# Editing a nanobody against a DUF6876 protein

Our target was the DUF6876 domain-containing protein from Arsenicibacter rosenii.

Target sequence: MTPAEKADHLTKELRRFTGTVTWFRHILFPKYLYTEGVRFLAEEAEAYWLIEMIFAFQTKPVIRNAGYFQAWDLIVHDNKTATLTCENGNCDLVFTHHLTFTDFPLPKVKMFFIHDTLLLTSEY

Starting nanobody, numbered sequentially along the chain: QVQLVESGGGLAKPGGSLRLSCVATGTFFYSRPKGWYRQAPGKDRELVAEIRSSGRTNYADSVKGRFTISRDDAKNAVYLQMSDLKSEDTAVYYCNIPRPRVRDDPNEPWDYWGQGTRVTVSS

Backbone model:
């Protein structure tokens, strides 16, 4: 299976998560929750670092002031660098973080952080 | 910056047990996988056990069923419980934080190694 085929497979599997009945708590960030879809993404992409990074950024004033709805977008570039961005509920870009390397298997992924809970856009 | 401090090595008899500990003296922005390697005299360094941030473990075939790796992220620690020790387990054991899945600081090393703790299994 090529990298592109693996990315397509993961993308299709992620679409199956249209809601959640179980929420998970990260041991290092106990006040925040994530959904079944986000856990699946973190396990299949070996990307618990992405959950942790988004939770860690919640201490930044610019993130705290974004309101109750945050849209987080990870874009992986061809050179294996990446950009993680946060938009508020009005689609204003409020935060950008650059990664010098990632082996994340998808070219992009978008998630919402709503009322201290991280979820896939398909679960909204 | 980050340093790994191993402890728990020593002399054991065949069939005995030892518990290795490794504590990192700094913090990472995000959880890292951690592992144990060993190097016997005259041999190449080999993987013994690895534990991912998720808790998933991987063991060398030679130690499966005898060794158990665990982690405590609150203490920034990783442990190796060694049971049913054999003479072929004699080696220097190294704590390792392997090459990361993500990197955001270009000045951070790609991986981290401890200085090692000696384990000797002899009758």
């Amino acid at each position: 299976m090529t990298p592109a085929e693996k990315a397509d497979h993961l993308t299709k599997e992620l679409r199956r998560f249209t809601g959640t009945v179980t929420w998970f708590r990260h041991i290092l960030f106990p006040k925040y929750l994530y959904t079944e879809g986000v856990r699946f993404l973190a396990e299949e992409a070996e990307a618990y670092w992405l959950i942790e990074m988004i939770f860690a950024f919640q201490t930044k004033p610019v993130i705290r002031n974004a309101g109750y709805f945050q849209a987080w977008d990870l874009i992986v570039h061809d050179n294996k660098t990446a950009t993680l961005t946060c938009e508020n509920g009005n689609c204003d870009l409020v935060f950008t973080h650059h990664l010098t390397f990632t082996d994340f298997p998808l070219p992009k992924v978008k998630m919402f952080f709503i009322h201290d809970t991280l979820l896939l856009t398909s679960e909204y | 910056q980050v340093q790994l401090v191993e402890s728990g090595g020593g002399l054991a008899k065949p069939g005995g047990s030892l518990r290795l500990s490794c504590v990192a003296t700094g913090t990472f922005f995000y959880s890292r996988p951690k592992g144990w390697y060993r190097q016997a005299p005259g041999k190449d360094r080999e993987l013994v056990a690895e534990i991912r941030s998720s808790g998933r473990t991987n063991y060398a075939d030679s130690v499966k069923g005898r060794f158990t790796i665990s982690r405590d992220d609150a203490k920034n620690a990783v442990y190796l419980q060694m049971s049913d020790l054999k003479s072929e387990d004699t080696a220097v054991y190294y704590c390792n934080i392997p090459r990361p899945r993500v990197r955001d600081d270009p000045n951070e090393p790609w991986d981290y190694w401890g200085q090692g703790t000696r384990v000797t299994v002899s009758s």

Every structure here, and every rise or fall in binding, was a computational prediction that no measurement confirmed.

## 1. V102L/D104T

We began with V102L/D104T, in the nanobody's CDR3 loop. Our reference, the starting design, had no reliable placement on the target, so the old residues had no contacts we could name. Introducing the pair was predicted to lower binding. The variant could not be placed reliably either, which left the loss unexplained.

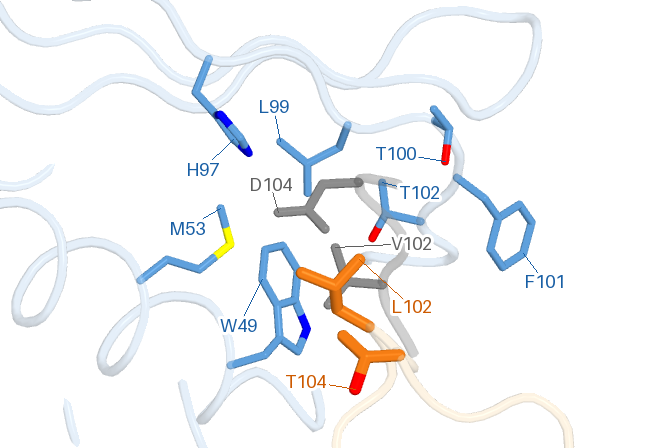
V102L/D104T, with old side chains in gray, new ones in orange and target residues, including W49, H97 and L99, in blue. Each close-up shows one of several predicted models, with close polar atoms joined by dashes; the text follows the consensus of the predictions, so the two can differ.

## 2. P100R/D104K

P100R/D104K put positive charges in place of a CDR3 proline and aspartate, whose partners were unknown. The prediction flagged it as probably looser than the reference. The pose stayed uncertain, so we learned only that this way of adding charge did not help.

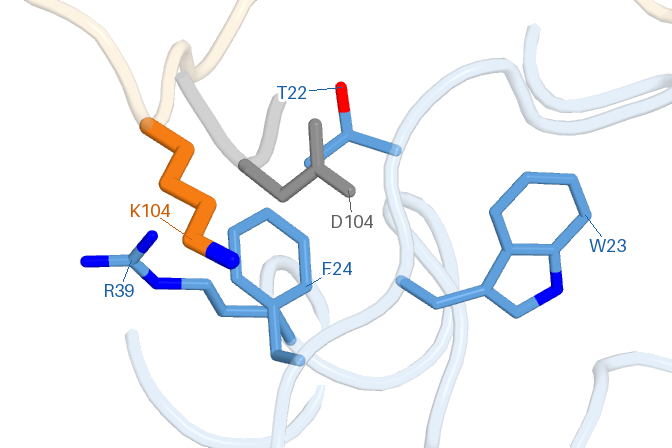
D104K with target T22, W23, F24 and R39, the old binder laid onto the new pose.

## 3. P100N/W110F

P100N/W110F exchanged the same rigid proline for a polar residue and shrank an aromatic side chain in CDR3, again with no known contacts to go on. The modelled interface was plausibly less stable. No dependable structure emerged to tell us which replacement mattered.

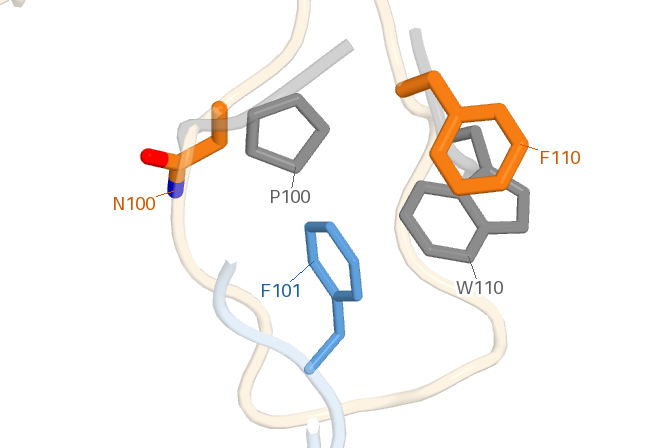
P100N/W110F with target F101.

## 4. R103W/D104T

R103W/D104T removed neighbouring, opposite charges from CDR3 and brought in a large ring and a small hydroxyl-bearing side chain. Introducing them was expected to weaken binding. The binder's position remained unresolved, and so did the cause.

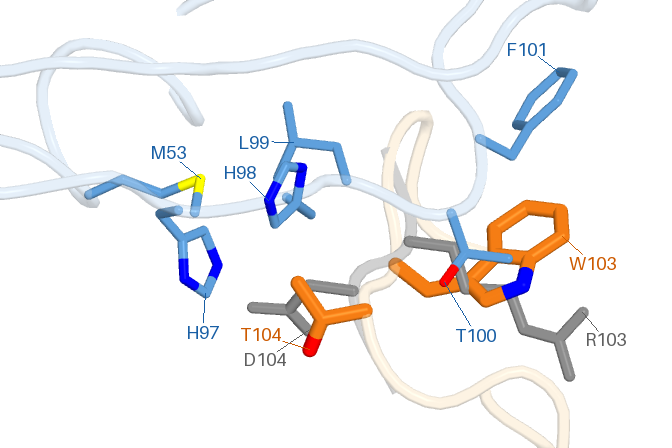
R103W/D104T with target M53 and H97 through F101.

## 5. S31G

S31G took us to CDR1, stripping the side chain from a serine with no assigned partner. It came out of the computation as probably looser than the reference. Glycine lacks the hydroxyl and frees the backbone, and either might have cost something, but we had no trustworthy pose to check.

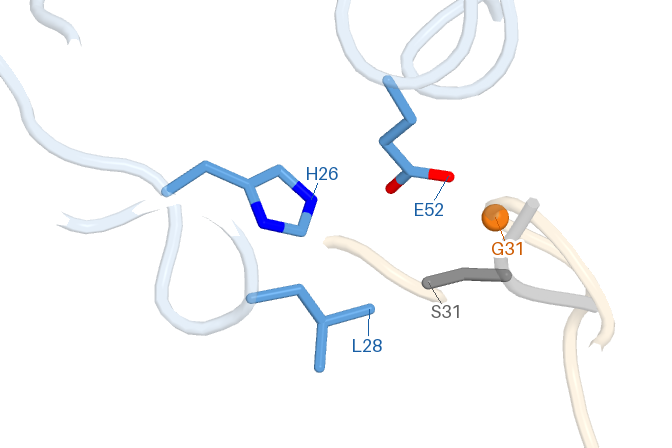
S31G with target H26, L28 and E52.

## 6. R103H

Back in CDR3, R103H swapped a long, charged arginine for a shorter, mostly neutral ring. The interface afterwards was predicted to be less stable. With neither design settling on the target, contacts offered no explanation.

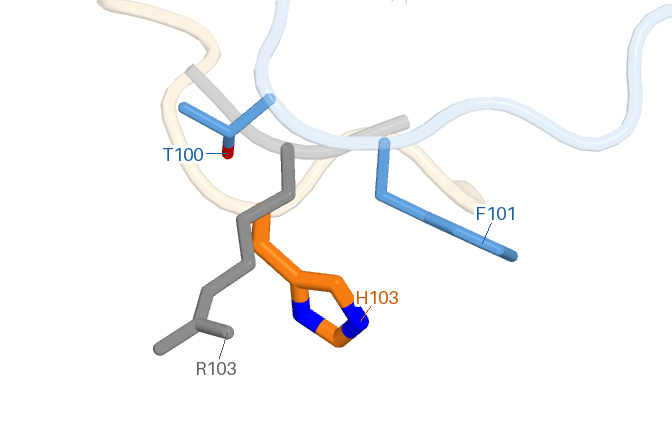
R103H with target T100 and F101.

## 7. D104Y

D104Y changed the CDR3 aspartate on its own, from a small acid to a bulky aromatic. Introducing it lowered predicted binding, again without a clear pose. Threonine, lysine and tyrosine here had all appeared in weaker-scoring designs, though only tyrosine was tested alone. The starting design remained our reference.

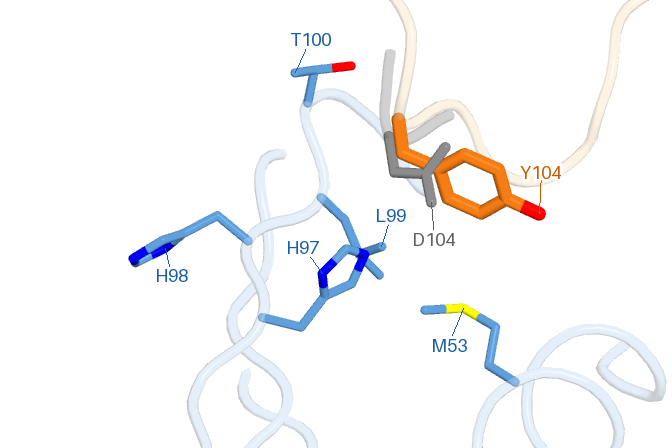
D104Y with target M53 and H97 through T100.

## 8. S31K/R101N

S31K/R101N added a positive charge to CDR1 and took one from CDR3, at positions with no established contacts. The prediction marked it as probably tighter than the reference, and we carried both replacements forward.

Now we had a pose to read. Binder K31 lay against Y48 on a target helix. Binder N101 hydrogen-bonded to the backbone of target E46, while its own backbone bonded to target T102 and to the backbone of D103. A compact amide may have fitted between these loop residues better than a long arginine, but the pair left us unable to divide the credit.

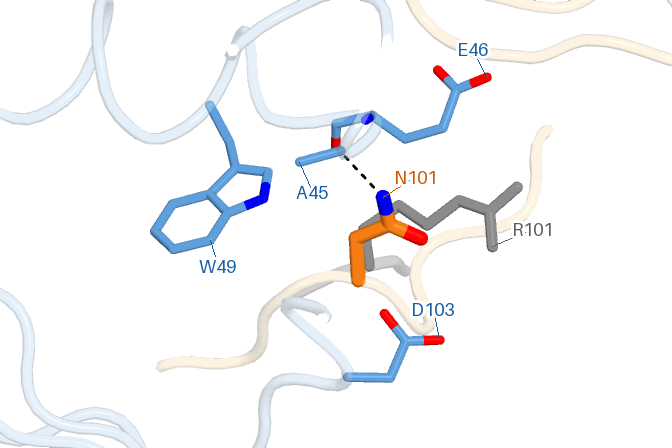
R101N with target A45, E46, W49 and D103.

## 9. K31V/R56H

K31V/R56H replaced the lysine resting on target Y48 and a CDR2 arginine that formed a salt bridge with target E44. The computed interface was far less stable, and we kept the reference. The variant no longer had a well-defined position. Histidine, shorter and usually uncharged, would probably struggle to keep that salt bridge, although the valine could also have contributed.

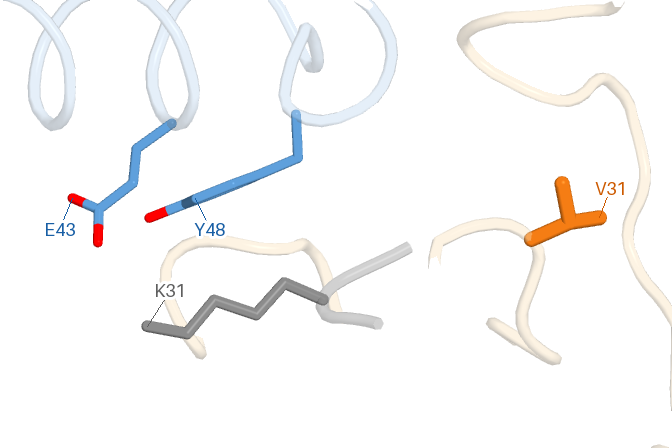
K31V with target E43 and Y48, the variant laid onto the earlier design's pose.

## 10. S53F

S53F altered a CDR2 serine that hydrogen-bonded to target E46 through both backbone and side chain, and also touched target Y48. Introducing phenylalanine was predicted to reduce binding, so the serine stayed. No reliable pose remained. The likely trouble was a large ring, unable to replace the hydroxyl's bond, in a close polar contact.

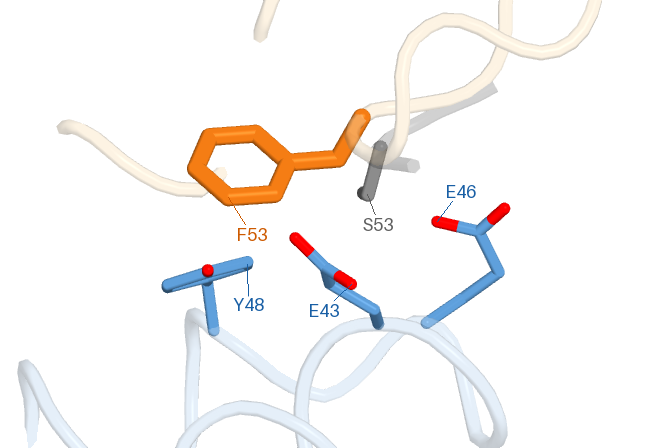
S53F with target E43, E46 and Y48, the variant laid onto the earlier design's pose.

## 11. F29K/P98G

F29K/P98G changed a CDR1 phenylalanine and a CDR3 proline, neither in consistent contact with the target. The computation flagged the pair as probably tighter, and this design became the reference.

The new residues made no lasting contact either, but the pose shifted. Binder Y30 left target H26 and I27 for M53, and binder F28 came away from target L28. Binder N101 gained a hydrogen bond to target D103, and binder D104 settled against target H97. The benefit therefore seemed indirect, perhaps through altered loop shape, and could have come from either replacement.

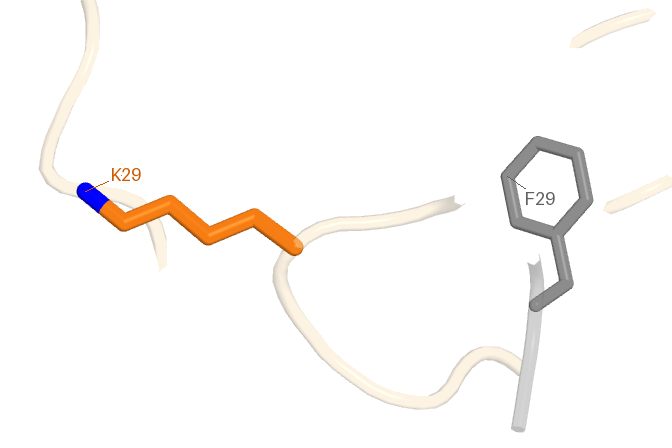
F29K, the old binder laid onto the new pose, with no target residue close enough to draw.

## 12. P33T

P33T replaced a CDR1 proline that had no steady partner on the target. The modelled interface was plausibly as stable as before, and the reference kept its proline. Threonine did not engage the target either, which probably explained why it made so little difference.

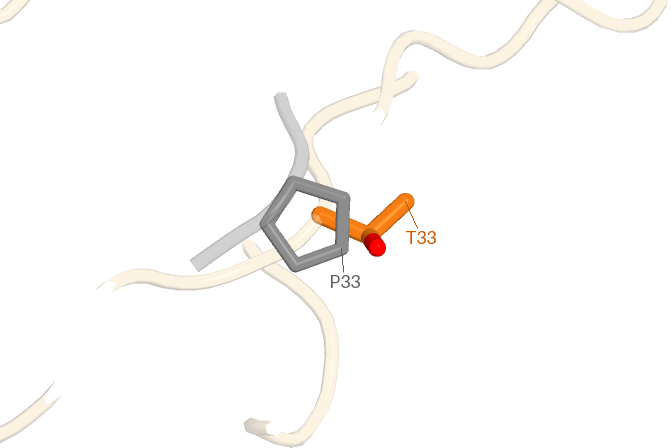
P33T, with no target residue close enough to draw.

## 13. Y30I/N101Q

Y30I/N101Q changed the tyrosine lying on target M53 and the asparagine hydrogen-bonded to target T102 and D103. Introducing the pair was predicted to lower binding sharply, and we set it aside. The variant could not be placed with confidence. Glutamine is only one methylene longer than asparagine, but that might have pushed the amide out of register. Losing the tyrosine ring was an equally open possibility.

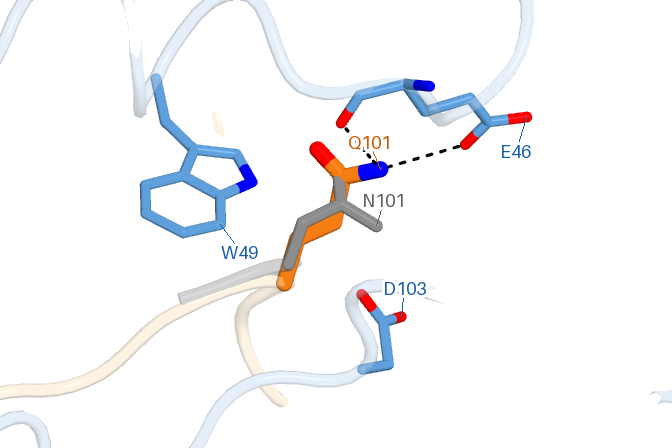
N101Q with target E46, W49 and D103.

## 14. D105P

D105P put proline in place of a CDR3 aspartate that only grazed target T100. The prediction marked it as probably much looser than the reference, which stayed unchanged. The defined pose was gone, and so faint a contact hardly accounted for that. More likely, proline's restricted backbone and missing amide hydrogen disturbed the adjoining stretch of CDR3 that lay along the target.

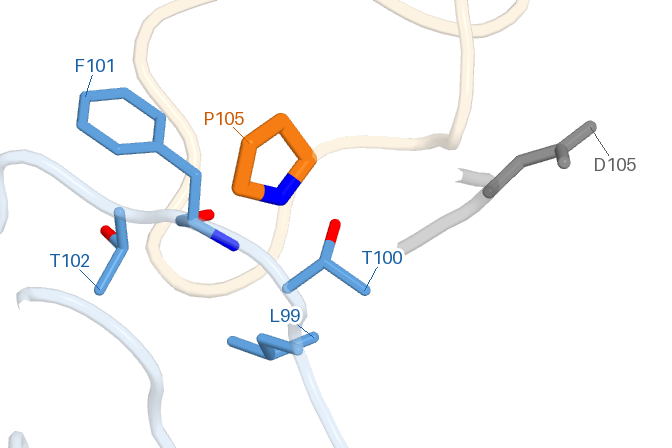
D105P with target L99 through T102, the variant laid onto the earlier design's pose.

## 15. V102Y/D104N

V102Y/D104N involved a valine nestled against target W49 and L99, and an aspartate that hydrogen-bonded to target H97 while touching H97 and L99. The resulting interface was computed to be less stable, so neither replacement was kept.

Binder Y102 retained the valine's partners and reached target M53 and T102 too. Binder N104 lost the aspartate's contacts and made a backbone hydrogen bond to target T100. Elsewhere, binder N101 gained a bond to target E46, while binder Y30 lost target M53. The larger ring may have displaced Y30, or the lost H97 bond may have mattered more. Reaching more of the target was not enough.

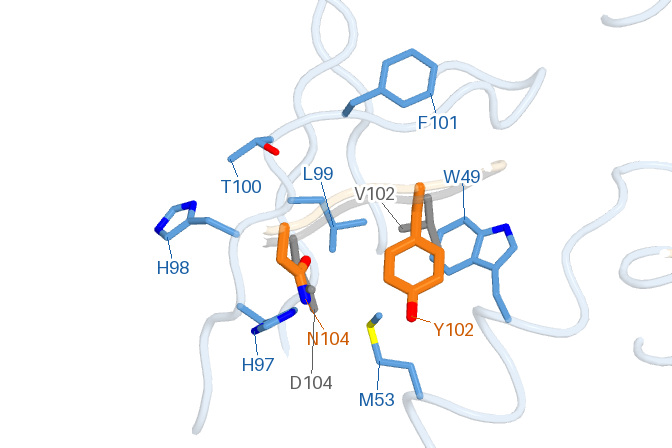
V102Y/D104N with target residues including W49, M53, H97, L99 and T100.

## 16. K31S

K31S restored the original CDR1 serine, replacing a lysine that had no steady target contact in the shifted pose. Introducing it was predicted to raise binding greatly, and this became the reference.

Binder S31 hydrogen-bonded to target E52 through both backbone and hydroxyl. Around it, binder Y30 gained packing against target W49, binder S53 a hydrogen bond to target E46, and binder S54 contact with target E43. A small hydroxyl side chain probably let both loops sit snugly against this helical region, a reading consistent with the glycine and valine variants. It also suggested that R101N had driven the gain in step 8, though the background differed.

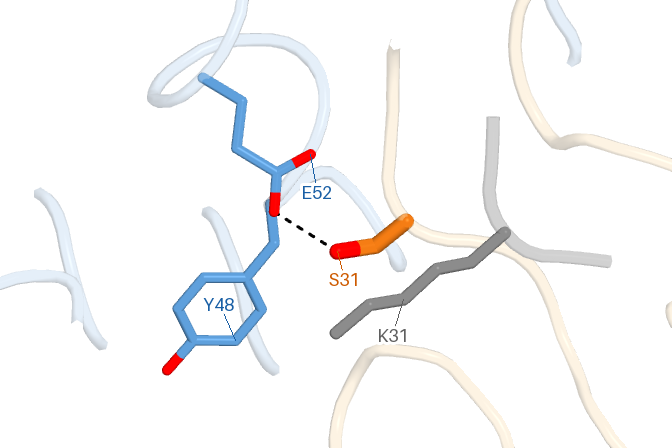
K31S with target Y48 and E52.

## 17. P100N/W110F

P100N/W110F repeated the pair from step 3 on the current reference, where binder P100 just brushed target F101 and binder W110 rested against it. The computation flagged it as probably far looser, and we left it behind. N100 still only skimmed target F101, and F110 held no steady contact. The smaller ring may have fallen short of its partner, while losing proline may have slackened the loop; the two effects were never separated.

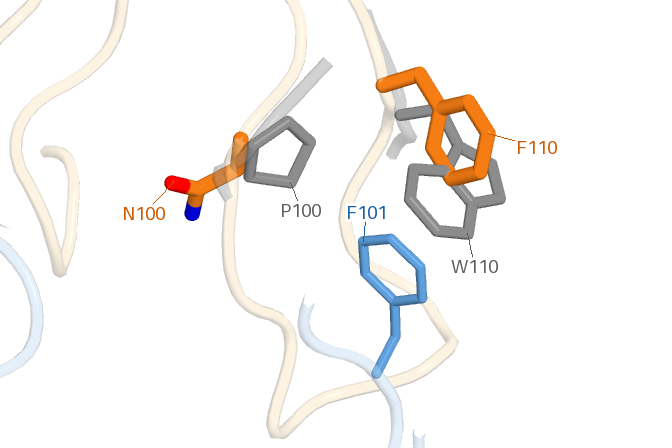
P100N/W110F with target F101.

## 18. S54Y

S54Y enlarged a CDR2 serine that touched target E43 and hydrogen-bonded to target E46 through backbone and side chain. The modelled interface was much less stable, and the reference stood.

Binder Y54 instead lay on target Y48 and bonded to target E52. Binder S31 lost its own bonds to that glutamate and binder Y30 lost target W49, although binder P106 picked up target T100. The tyrosine seemed to have abandoned one acidic partner only to compete with CDR1 for another.

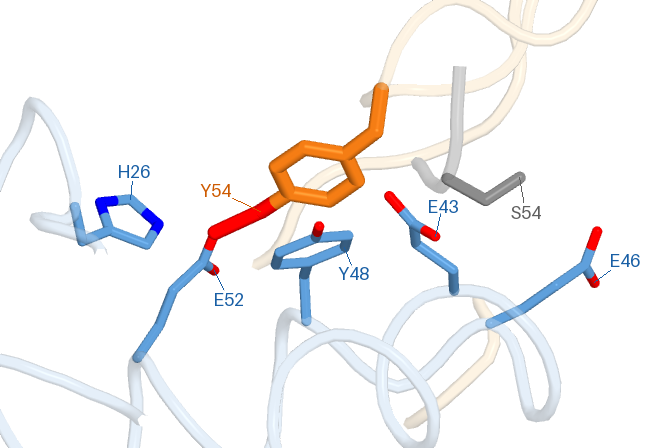
S54Y with target H26, E43, E46, Y48 and E52.

## The resulting design and what the target favored

The best design overall came from step 16. It differed from the start by F29K/P98G/R101N, had a confidently modelled interface and was predicted to bind far better.

Final sequence: QVQLVESGGGLAKPGGSLRLSCVATGTFKYSRPKGWYRQAPGKDRELVAEIRSSGRTNYADSVKGRFTISRDDAKNAVYLQMSDLKSEDTAVYYCNIGRPNVRDDPNEPWDYWGQGTRVTVSS

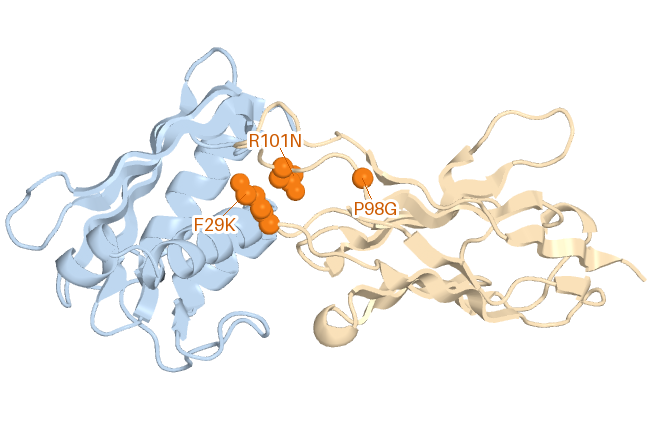
The whole final complex, with the target in pale blue, the binder in pale orange and the side chains of F29K/P98G/R101N as orange spheres.

So what did this target want? Around its acidic, largely helical patch, the predictions favored small hydrogen-bond donors: binder S31 for target E52, and binder S53 and S54 for target E46. Arginines supplied the salt bridges, binder R52 to target E46 and binder R56 to target E44 and E46. Beside them, hydrophobic packing came from the binder's aromatic Y30 on target W49 and M53, and its compact V102 on target W49 and L99.

Along the target's strand, the favored design laid down CDR3. Binder N101 offered a short amide to target D103, binder R103 paired backbones with target T100 and F101, binder D104 offered a small acid to target H97, and the large ring of binder W110 covered target F101. Binder K29 and G98 were favored as a pair, without steady contacts of their own.

The predictions argued against aromatics at binder positions 53 and 54, lysine or glycine in place of serine at 31, tyrosine at 104 and proline at 105. Paired replacements also counselled caution at 30, 56, 100, 101, 102 and 110. Above all, they favored keeping side chains small and polar where the binder's loops came close to the target's glutamates.